# Reshaping a nanobody's loops for CsgG

A tyrosine sits on one helix of our target, its aromatic ring about a turn from a pair of acidic glutamates. The target is CsgG, the curli production assembly/transport component from Dinghuibacter, and the binder is a 124-residue nanobody.

Target sequence: MNKPILFICLLSLSVTALRAQTGAPPAQTLKGFFANEAAKTVWLGLDFSQTRWINDPASTPQAMANNVFPALNNLIVKEVKRYNVGEAFHHVNMDHDFTGVEENYGKLAVDSLHSTNSDDATRLKEADIRRIVSGLNMGNRTGYGVLLVVEGLDKTGKRVTTWATIVDMGTRTVLFTRRVEGKVGEAFGERNYWAAGIRNILDGIKDRFYKEWKKKYS

Starting nanobody: QVQLQESGGGLVQAGGSLRLSCAASGRTFILPSTGWFRQAPGKEREFVAAVRLFDGSTYYADSVKGRFTISRDNAKNTVFLQMNSLKPEDTAVYYCAGFRKARTTFRPEDADYWGKGTQVTVSS

Modelled complex:
């Protein structure tokens, strides 16, 4: 009768060993992410499935959804020097795969996208991020993934709010998630306006938040 | 409730060019992939080209690679198929197709939305 207790007590080690024994990939840890900055990671993209676009009369929900949001994801891979996710998370060995966020994009409720409530810029909780990640199509990928869940595009608050999120792709679990916001600046056009917020988020992670997170959670 | 509308078909001599357009509209018309299929008389509908929404990746059937170019105009929410060096065997009805799931392989049965089609005829 000691087998169940032994399996429970060794569950963290036994889960890793059981996965290797059954062909399942090893589980990833947040401490492992910070300990191995050379590890290959995947940029999973900007997830807009729960986004609110707040108090912006300059466009339409359809134009944002059909043009601006896709263009923001495209911009990050086309202008990688300016929007360098690998540098932001101190993991420069980074590829991308937008399959999951592209599929989640089909779930965006365009009729509910535009909001007149500034509180919508901070409406999501960690549980919402876990739900988004658990439903994200990552195919057969294993290892670390990184995404930004876009929470609010707030014209009156002059900010973008996102959840910077590190995942174990093999288990579809959130290893780490935190709200990070970026000020929007003067820019011409909707794409560039919101892209300034995304760049400021990435710069904030690169220059400050990553080191704070590593210190706290290593 | 996605509506796809093709345009740009017609009659052209071999070696010529045509540009097809597919405009998407509707309240929930967010499509991770949009592409083109074609169907000649007596044949099955076959894949021609597709483009992914977020990273702009493109996919082509071997029979059209190097001659056809697919692109997307985000400002107009329109997908284009530039067809150069046209051959008589390119004669078909060309259909715009939309996919709610992200794809790297494209079969007719996987498409969620279809346009009405536009005729392309390439004369010798």
């Amino acid at each position: 009768m000691n087998k169940p207790i032994l399996f429970i007590c060794l569950l963290s080690l036994s889960v890793t060993a059981l996965r290797a024994q059954t062909g399942a990939p090893p589980a990833q840890t947040l401490k492992g992410f910070f300990a191995n900055e050379a590890a290959k990671t995947v940029w999973l993209g900007l997830d807009f499935s729960q986004t609110r676009w707040i108090n912006d009369p300059a466009s339409t929900p359809q134009a944002m959804a059909n043009n601006v949001f896709p263009a923001l994801n495209n911009l990050i891979v086309k202008e990688v020097k300016r929007y360098n996710v690998g540098e932001a998370f101190h993991h420069v060995n980074m590829d991308h795969d937008f399959t999951g966020v592209e599929e989640n994009y089909g779930k965006l409720a365009v009729d509910s996208l535009h909001s007149t409530n500034s509180d919508d810029a901070t409406r999501l909780k960690e549980a919402d991020i876990r739900r988004i990640v658990s439903g994200l199509n990552m195919g057969n990928r294993t290892g670390y993934g990184v995404l930004l869940v876009v929470e609010g595009l707030d014209k009156t608050g002059k900010r973008v709010t996102t959840w910077a999120t590190i995942v174990d792709m093999g288990t579809r679990t959130v290893l780490f998630t935190r709200r990070v916001e970026g000020k929007v600046g003067e820019a011409f056009g909707e794409r560039n306006y919101w892209a300034a917020g995304i760049r400021n988020i990435l710069d904030g992670i690169k220059d400050r938040f990553y080191k704070e997170w590593k210190k706290k959670y290593s | 409730q996605v509506q796809l509308q093709e345009s740009g078909g017609g009659l052209v001599q071999a070696g010529g060019s045509l540009r097809l357009s597919c405009a998407a509209s509707g309240r929930t018309f967010i499509l991770p992939s949009t592409g083109w299929f074609r169907q000649a008389p007596g044949k099955e509908r076959e894949f021609v080209a597709a483009v992914r929404l977020f990273d702009g990746s493109t996919y082509y059937a071997d029979s059209v690679k190097g001659r056809f170019t697919i692109s997307r105009d985000n400002a107009k929410n329109t997908v284009f198929l530039q067809m150069n060096s046209l051959k008589p065997e390119d004669t078909a009805v060309y259909y715009c197709a939309g996919f709610r799931k992200a794809r790297t392989t494209f079969r007719p049965e996987d498409a969620d939305y279809w346009g009405k089609g536009t005729q392309v005829t390439v004369s010798s």

Every structure and outcome here is a computed prediction, and none has been checked in the lab. Residues are numbered sequentially along each chain, with no antibody numbering scheme. Each step makes a few swaps in the nanobody's binding loops (CDR1, CDR2 and CDR3) and is compared with the working design, meaning the best one so far.

Step 1. Problem: Is the F29P/F54I variant worth pursuing for binding? Solution: No, it is predicted to bind worse. Two aromatic rings go, replaced by a backbone-constraining proline in CDR1 and a smaller, branched isoleucine in CDR2. Neither the starting nanobody nor this variant can be placed reliably on the target, so there are no trustworthy contacts to explain the drop.

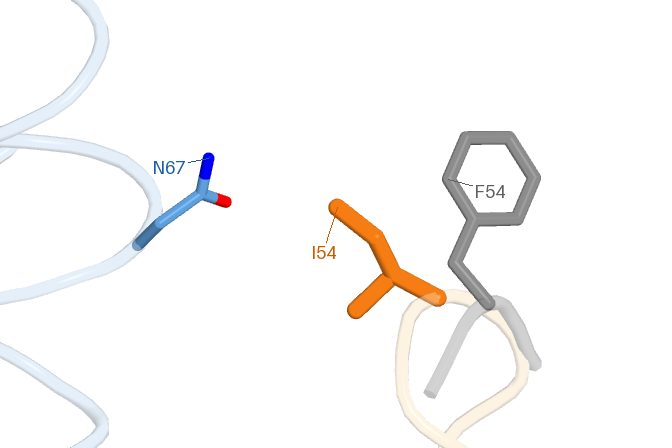
An overlay shows F54I near target N67, with the old side chain gray, the new one orange and the target blue. Here and below, any dashes link polar atoms that lie close in one sampled model; the text follows the consensus of the predictions, so the two can differ.

Step 2. Problem: Would I30E/L53K/F54S make this nanobody better or worse at binding? Solution: Worse, by the prediction. Three hydrophobic side chains across CDR1 and CDR2 become charged or polar. That may leave less greasy surface to bury, but without a dependable placement for either design, this is only a guess.

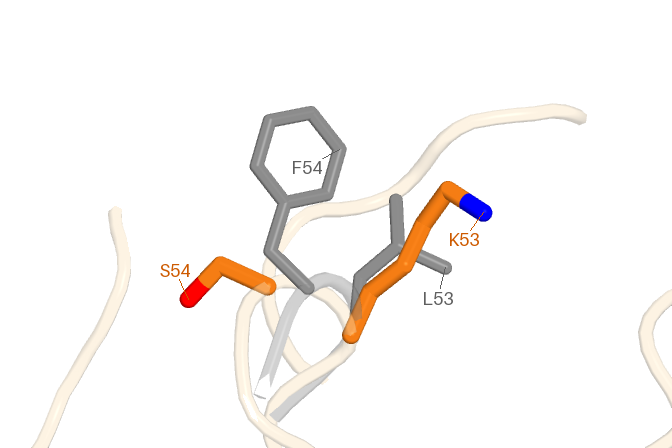
An overlay shows F54S and L53K, with no target residue near enough to draw.

Step 3. Problem: What does R52L/D55T do to target engagement? Solution: Weaker engagement is expected. CDR2 gives up a positive and a negative charge, and with them two possible salt-bridge partners. The nanobody still has no well-defined position, so the loss cannot be traced to a particular contact.

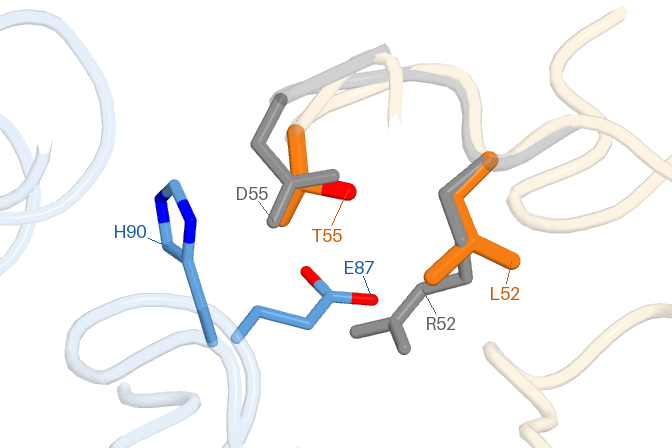
D55T and R52L appear in an overlay with target E87 and H90.

Step 4. Problem: Is P32E/R52V worth taking further? Solution: No, its modelled binding is worse. CDR1 trades a rigid proline for a flexible, acidic glutamate, while the long CDR2 arginine becomes a short valine. Both swaps make the loops more negative, though the uncertain structures cannot show whether that matters.

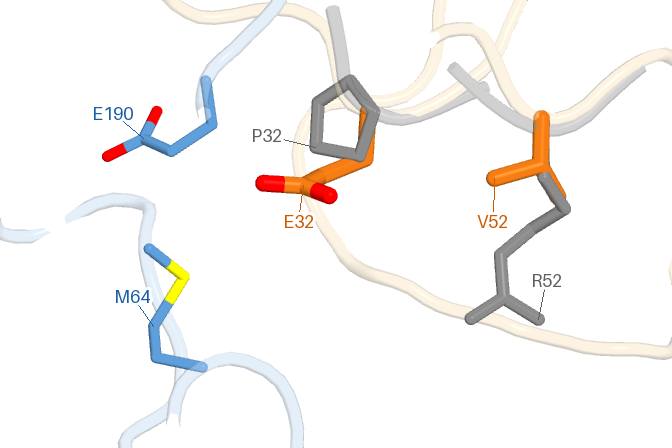
P32E and R52V appear in an overlay with target M64 and E190.

Step 5. Problem: Hypothetically, would I30G/A102S help or hurt binding? Solution: It is predicted to hurt. Glycine removes a hydrophobic side chain from CDR1 and frees the backbone, while serine adds a hydroxyl to CDR3. No reliable interface emerges, and the two effects cannot be separated.

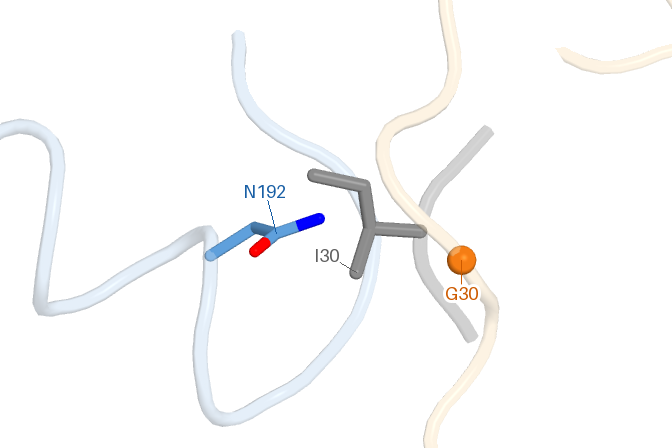
An overlay shows I30G beside target N192.

Step 6. Problem: What follows for engagement from I30N/R52K/A102R? Solution: It is computed to weaken. CDR1 gains a polar amide, CDR2 keeps its positive charge on a lysine, and CDR3 gains a bulky arginine. How either design meets the target remains unresolved, so contacts offer no explanation.

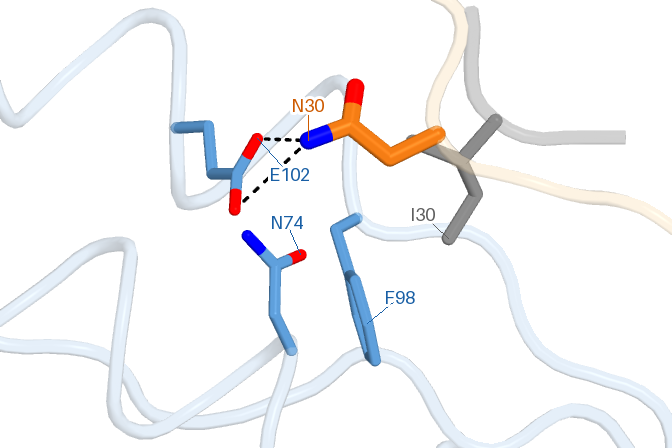
An overlay shows I30N with target N74, F98 and E102.

Step 7. Problem: Does F29N/G56Y deserve a follow-up? Solution: No, it is expected to bind worse. An aromatic ring leaves CDR1, and another arrives in CDR2 in place of a flexible glycine. With no settled placement, either swap could be responsible.

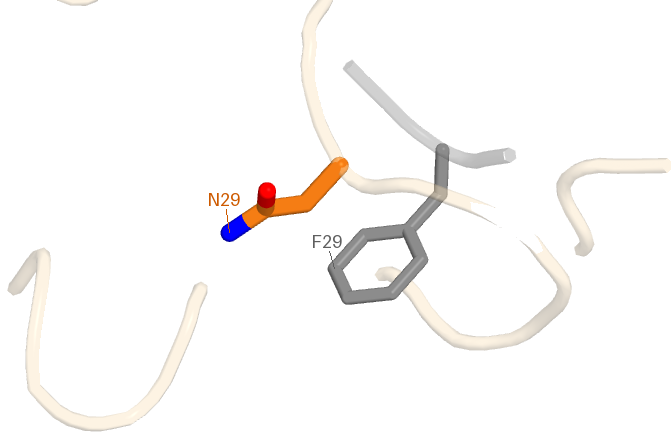
F29N appears in an overlay, with no target residue within drawing distance.

Step 8. Problem: Would R52N/D55E leave binding better or worse? Solution: Worse, in the prediction. Within CDR2, arginine becomes a shorter, neutral amide, and aspartate grows by one carbon while keeping its charge. The structures are again too uncertain to supply a reason, and the starting nanobody remains the working design.

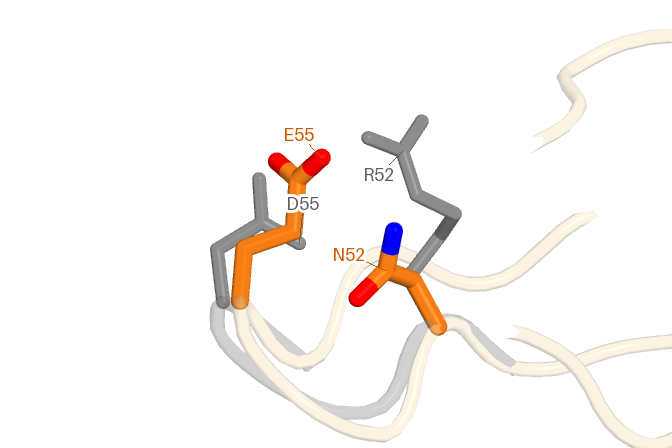
An overlay shows D55E and R52N, with no target residue close enough to include.

Step 9. Problem: What does I30L/L31F/G56I mean for engagement? Solution: Far stronger engagement is predicted. The nanobody now takes a well-defined position against target helices. In CDR1, L30 rests against target N66 and makes a backbone hydrogen bond with target Y105, while F31 has no lasting target contact. In CDR2, I56 lies against target N74 and K78, where it plausibly suits the lysine's hydrocarbon stem and offers packing that glycine cannot. No single swap can take the credit, and all three enter the working design.

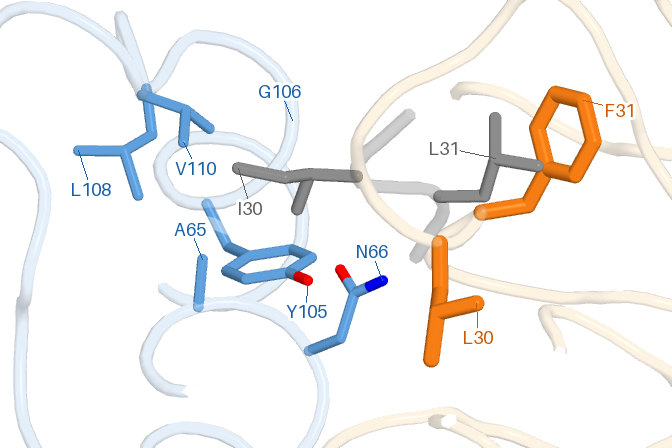
I30L and L31F are shown with target A65, N66, Y105, G106, L108 and V110.

Step 10. Problem: Is A102S/F106Y, in CDR3, worth pursuing? Solution: Yes, it is predicted to bind better. Before the swap, nanobody A102 touches target T99 and E102 and makes a backbone hydrogen bond with target E103. Serine keeps only the E102 contact but adds a hydrogen bond there, a natural pairing of hydroxyl and carboxylate. Nanobody position 106 has no steady target contact with either ring. In CDR1, T28 gains packing against target Q62, and L30 gains a backbone hydrogen bond with target N66 and packing against target Y105. The serine is a tempting explanation, but it is never tested alone and also appears in the unsuccessful step 5. Both swaps carry forward.

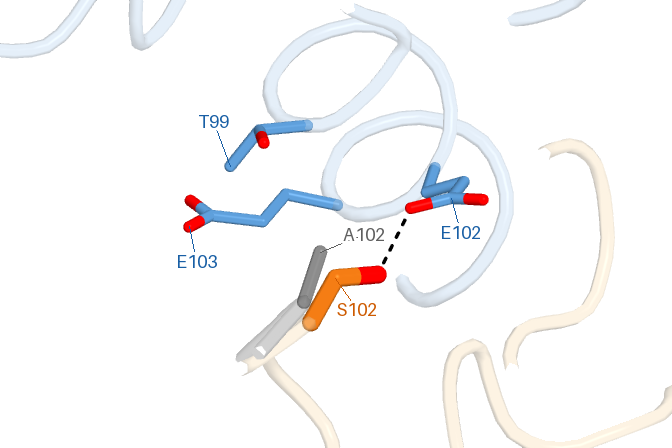
A102S is shown with target T99, E102 and E103.

Step 11. Problem: Hypothetically, would F29L/L53I make binding worse or better? Solution: Better, as modelled. In CDR1, F29 contacts target A65, Y105, L108, A109 and V110. The smaller leucine lets go of A65 and A109, keeps the others and adds target G106, suggesting that this nonpolar patch does not require a ring. In CDR2, I53 retains leucine's contacts with target P70 and Y105 and adds target E102, but loses a backbone hydrogen bond with target N74. Elsewhere, nanobody T28 gains a backbone hydrogen bond with target Q62, while nanobody L30 loses its hold on target Y105. The pair joins the working design, with the share of each swap unknown.

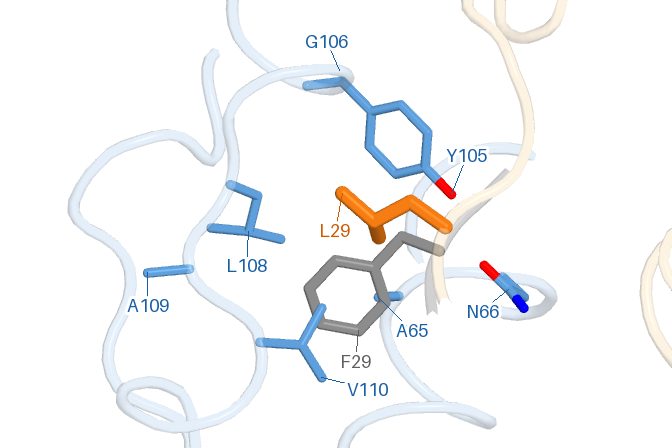
F29L is shown with target A65, N66, Y105, G106, L108, A109 and V110.

Step 12. Problem: How does L30N/F54Y affect engagement? Solution: It is predicted to become far weaker. In the working design, L30 packs against target N66 and shares a backbone hydrogen bond with it, while F54 nestles among target F48, P70, N73, F98, V101, E102 and Y105. The variant can no longer be placed reliably. Tyrosine's hydroxyl may be hard to fit into that largely hydrophobic pocket, though the polar asparagine in CDR1 could also be to blame. Neither swap is kept.

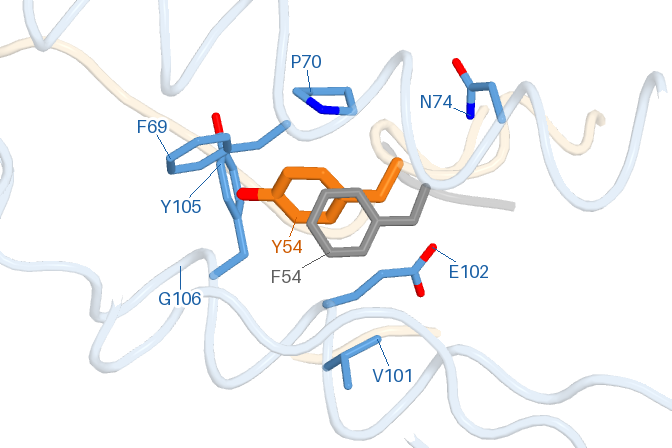
An overlay shows F54Y with target F69, P70, N74, V101, E102, Y105 and G106.

Step 13. Problem: Is L29I/R52S a variant to build on? Solution: No, its computed binding is far worse. In CDR2, R52 forms a salt bridge with target E102 and a hydrogen bond with target T99, and serine has neither its charge nor its reach. Isoleucine branches closer to the backbone than L29, which could alter CDR1's fit against target Y105, G106, L108 and V110. The defined interface disappears. Losing the arginine seems the likelier cause, but this step cannot prove it, and the working design stands.

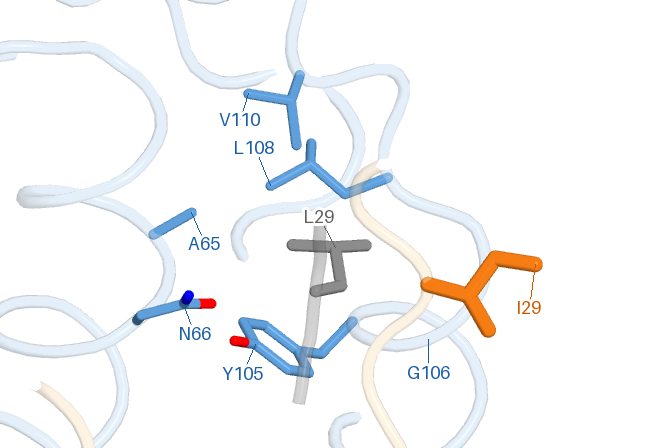
An overlay shows L29I with target A65, N66, Y105, G106, L108 and V110.

Step 14. Problem: Would T28E/L30W/F54E strengthen or weaken binding? Solution: It is expected to weaken it greatly. Nanobody T28 and L30 normally lie against target Q62 and N66, making backbone hydrogen bonds that larger side chains might disturb. F54E puts a charge where a ring fills the hydrophobic pocket, next to the already negative target E102. Any of these could explain why the variant has no dependable placement, and all three are dropped.

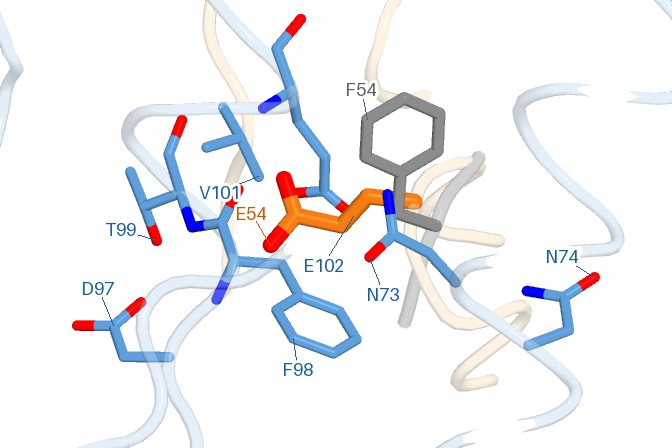
An overlay shows F54E with target N73, N74, D97, F98, T99, V101 and E102.

Step 15. Problem: What is the consequence of R52M/I56S/R100Y for engagement? Solution: Much weaker engagement is predicted. Methionine keeps much of R52's length but cannot form its salt bridge with target E102. Serine offers little of the surface that I56 lays against target N74, V77 and K78. In CDR3, R100 only grazes target E103, so the two CDR2 swaps are the stronger suspects. That remains an inference, since the variant has no reliable interface to inspect, and the working design is unchanged.

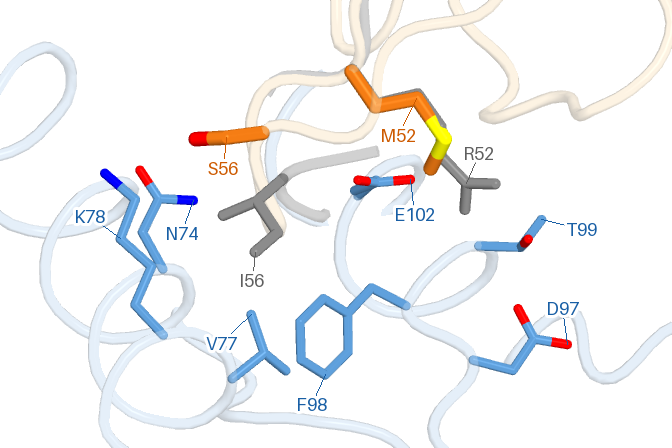
An overlay shows R52M and I56S with target N74, V77, K78, D97, F98, T99 and E102.

The best design overall comes from step 11 and carries F29L/I30L/L31F/L53I/G56I/A102S/F106Y. It is predicted to bind far better than the starting nanobody, with a confidently modelled interface.

Final nanobody: QVQLQESGGGLVQAGGSLRLSCAASGRTLLFPSTGWFRQAPGKEREFVAAVRIFDISTYYADSVKGRFTISRDNAKNTVFLQMNSLKPEDTAVYYCAGFRKSRTTYRPEDADYWGKGTQVTVSS

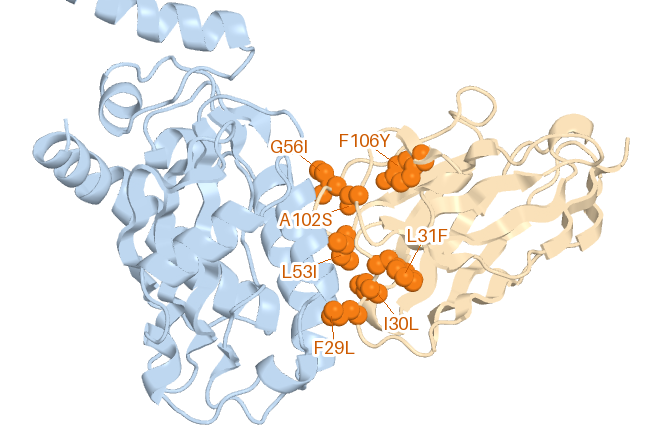
The whole final complex shows the target in pale blue and the nanobody in pale orange, with side chains that differ from the start as orange spheres.

So what does this target want? The predictions favor an interface centered on CDR2. Nanobody F54 supplies a plain aromatic ring for the pocket lined by target F48, P70, F98, V101 and Y105. Branched hydrophobic side chains flank it, with I53 against target P70 and Y105, and I56 against target V77 and K78. Target E102 is met by a positive R52 and a hydrogen-bonding S102 from CDR3, while nanobody D55 hydrogen bonds with target H96.

In CDR1, the predictions favor leucine at 29 for the patch around target L108 and V110, with T28 and L30 making backbone hydrogen bonds along the helix bearing target Q62 and N66. The nanobody's framework residues N74 and A75 add hydrogen bonds with target N66 and N67.

The predictions argue against replacing the nanobody's R52, putting polar or charged groups at its positions 30 and 54, or shrinking its I56. Each warning comes from swaps made in combination, so it points to a likely risk without isolating a cause.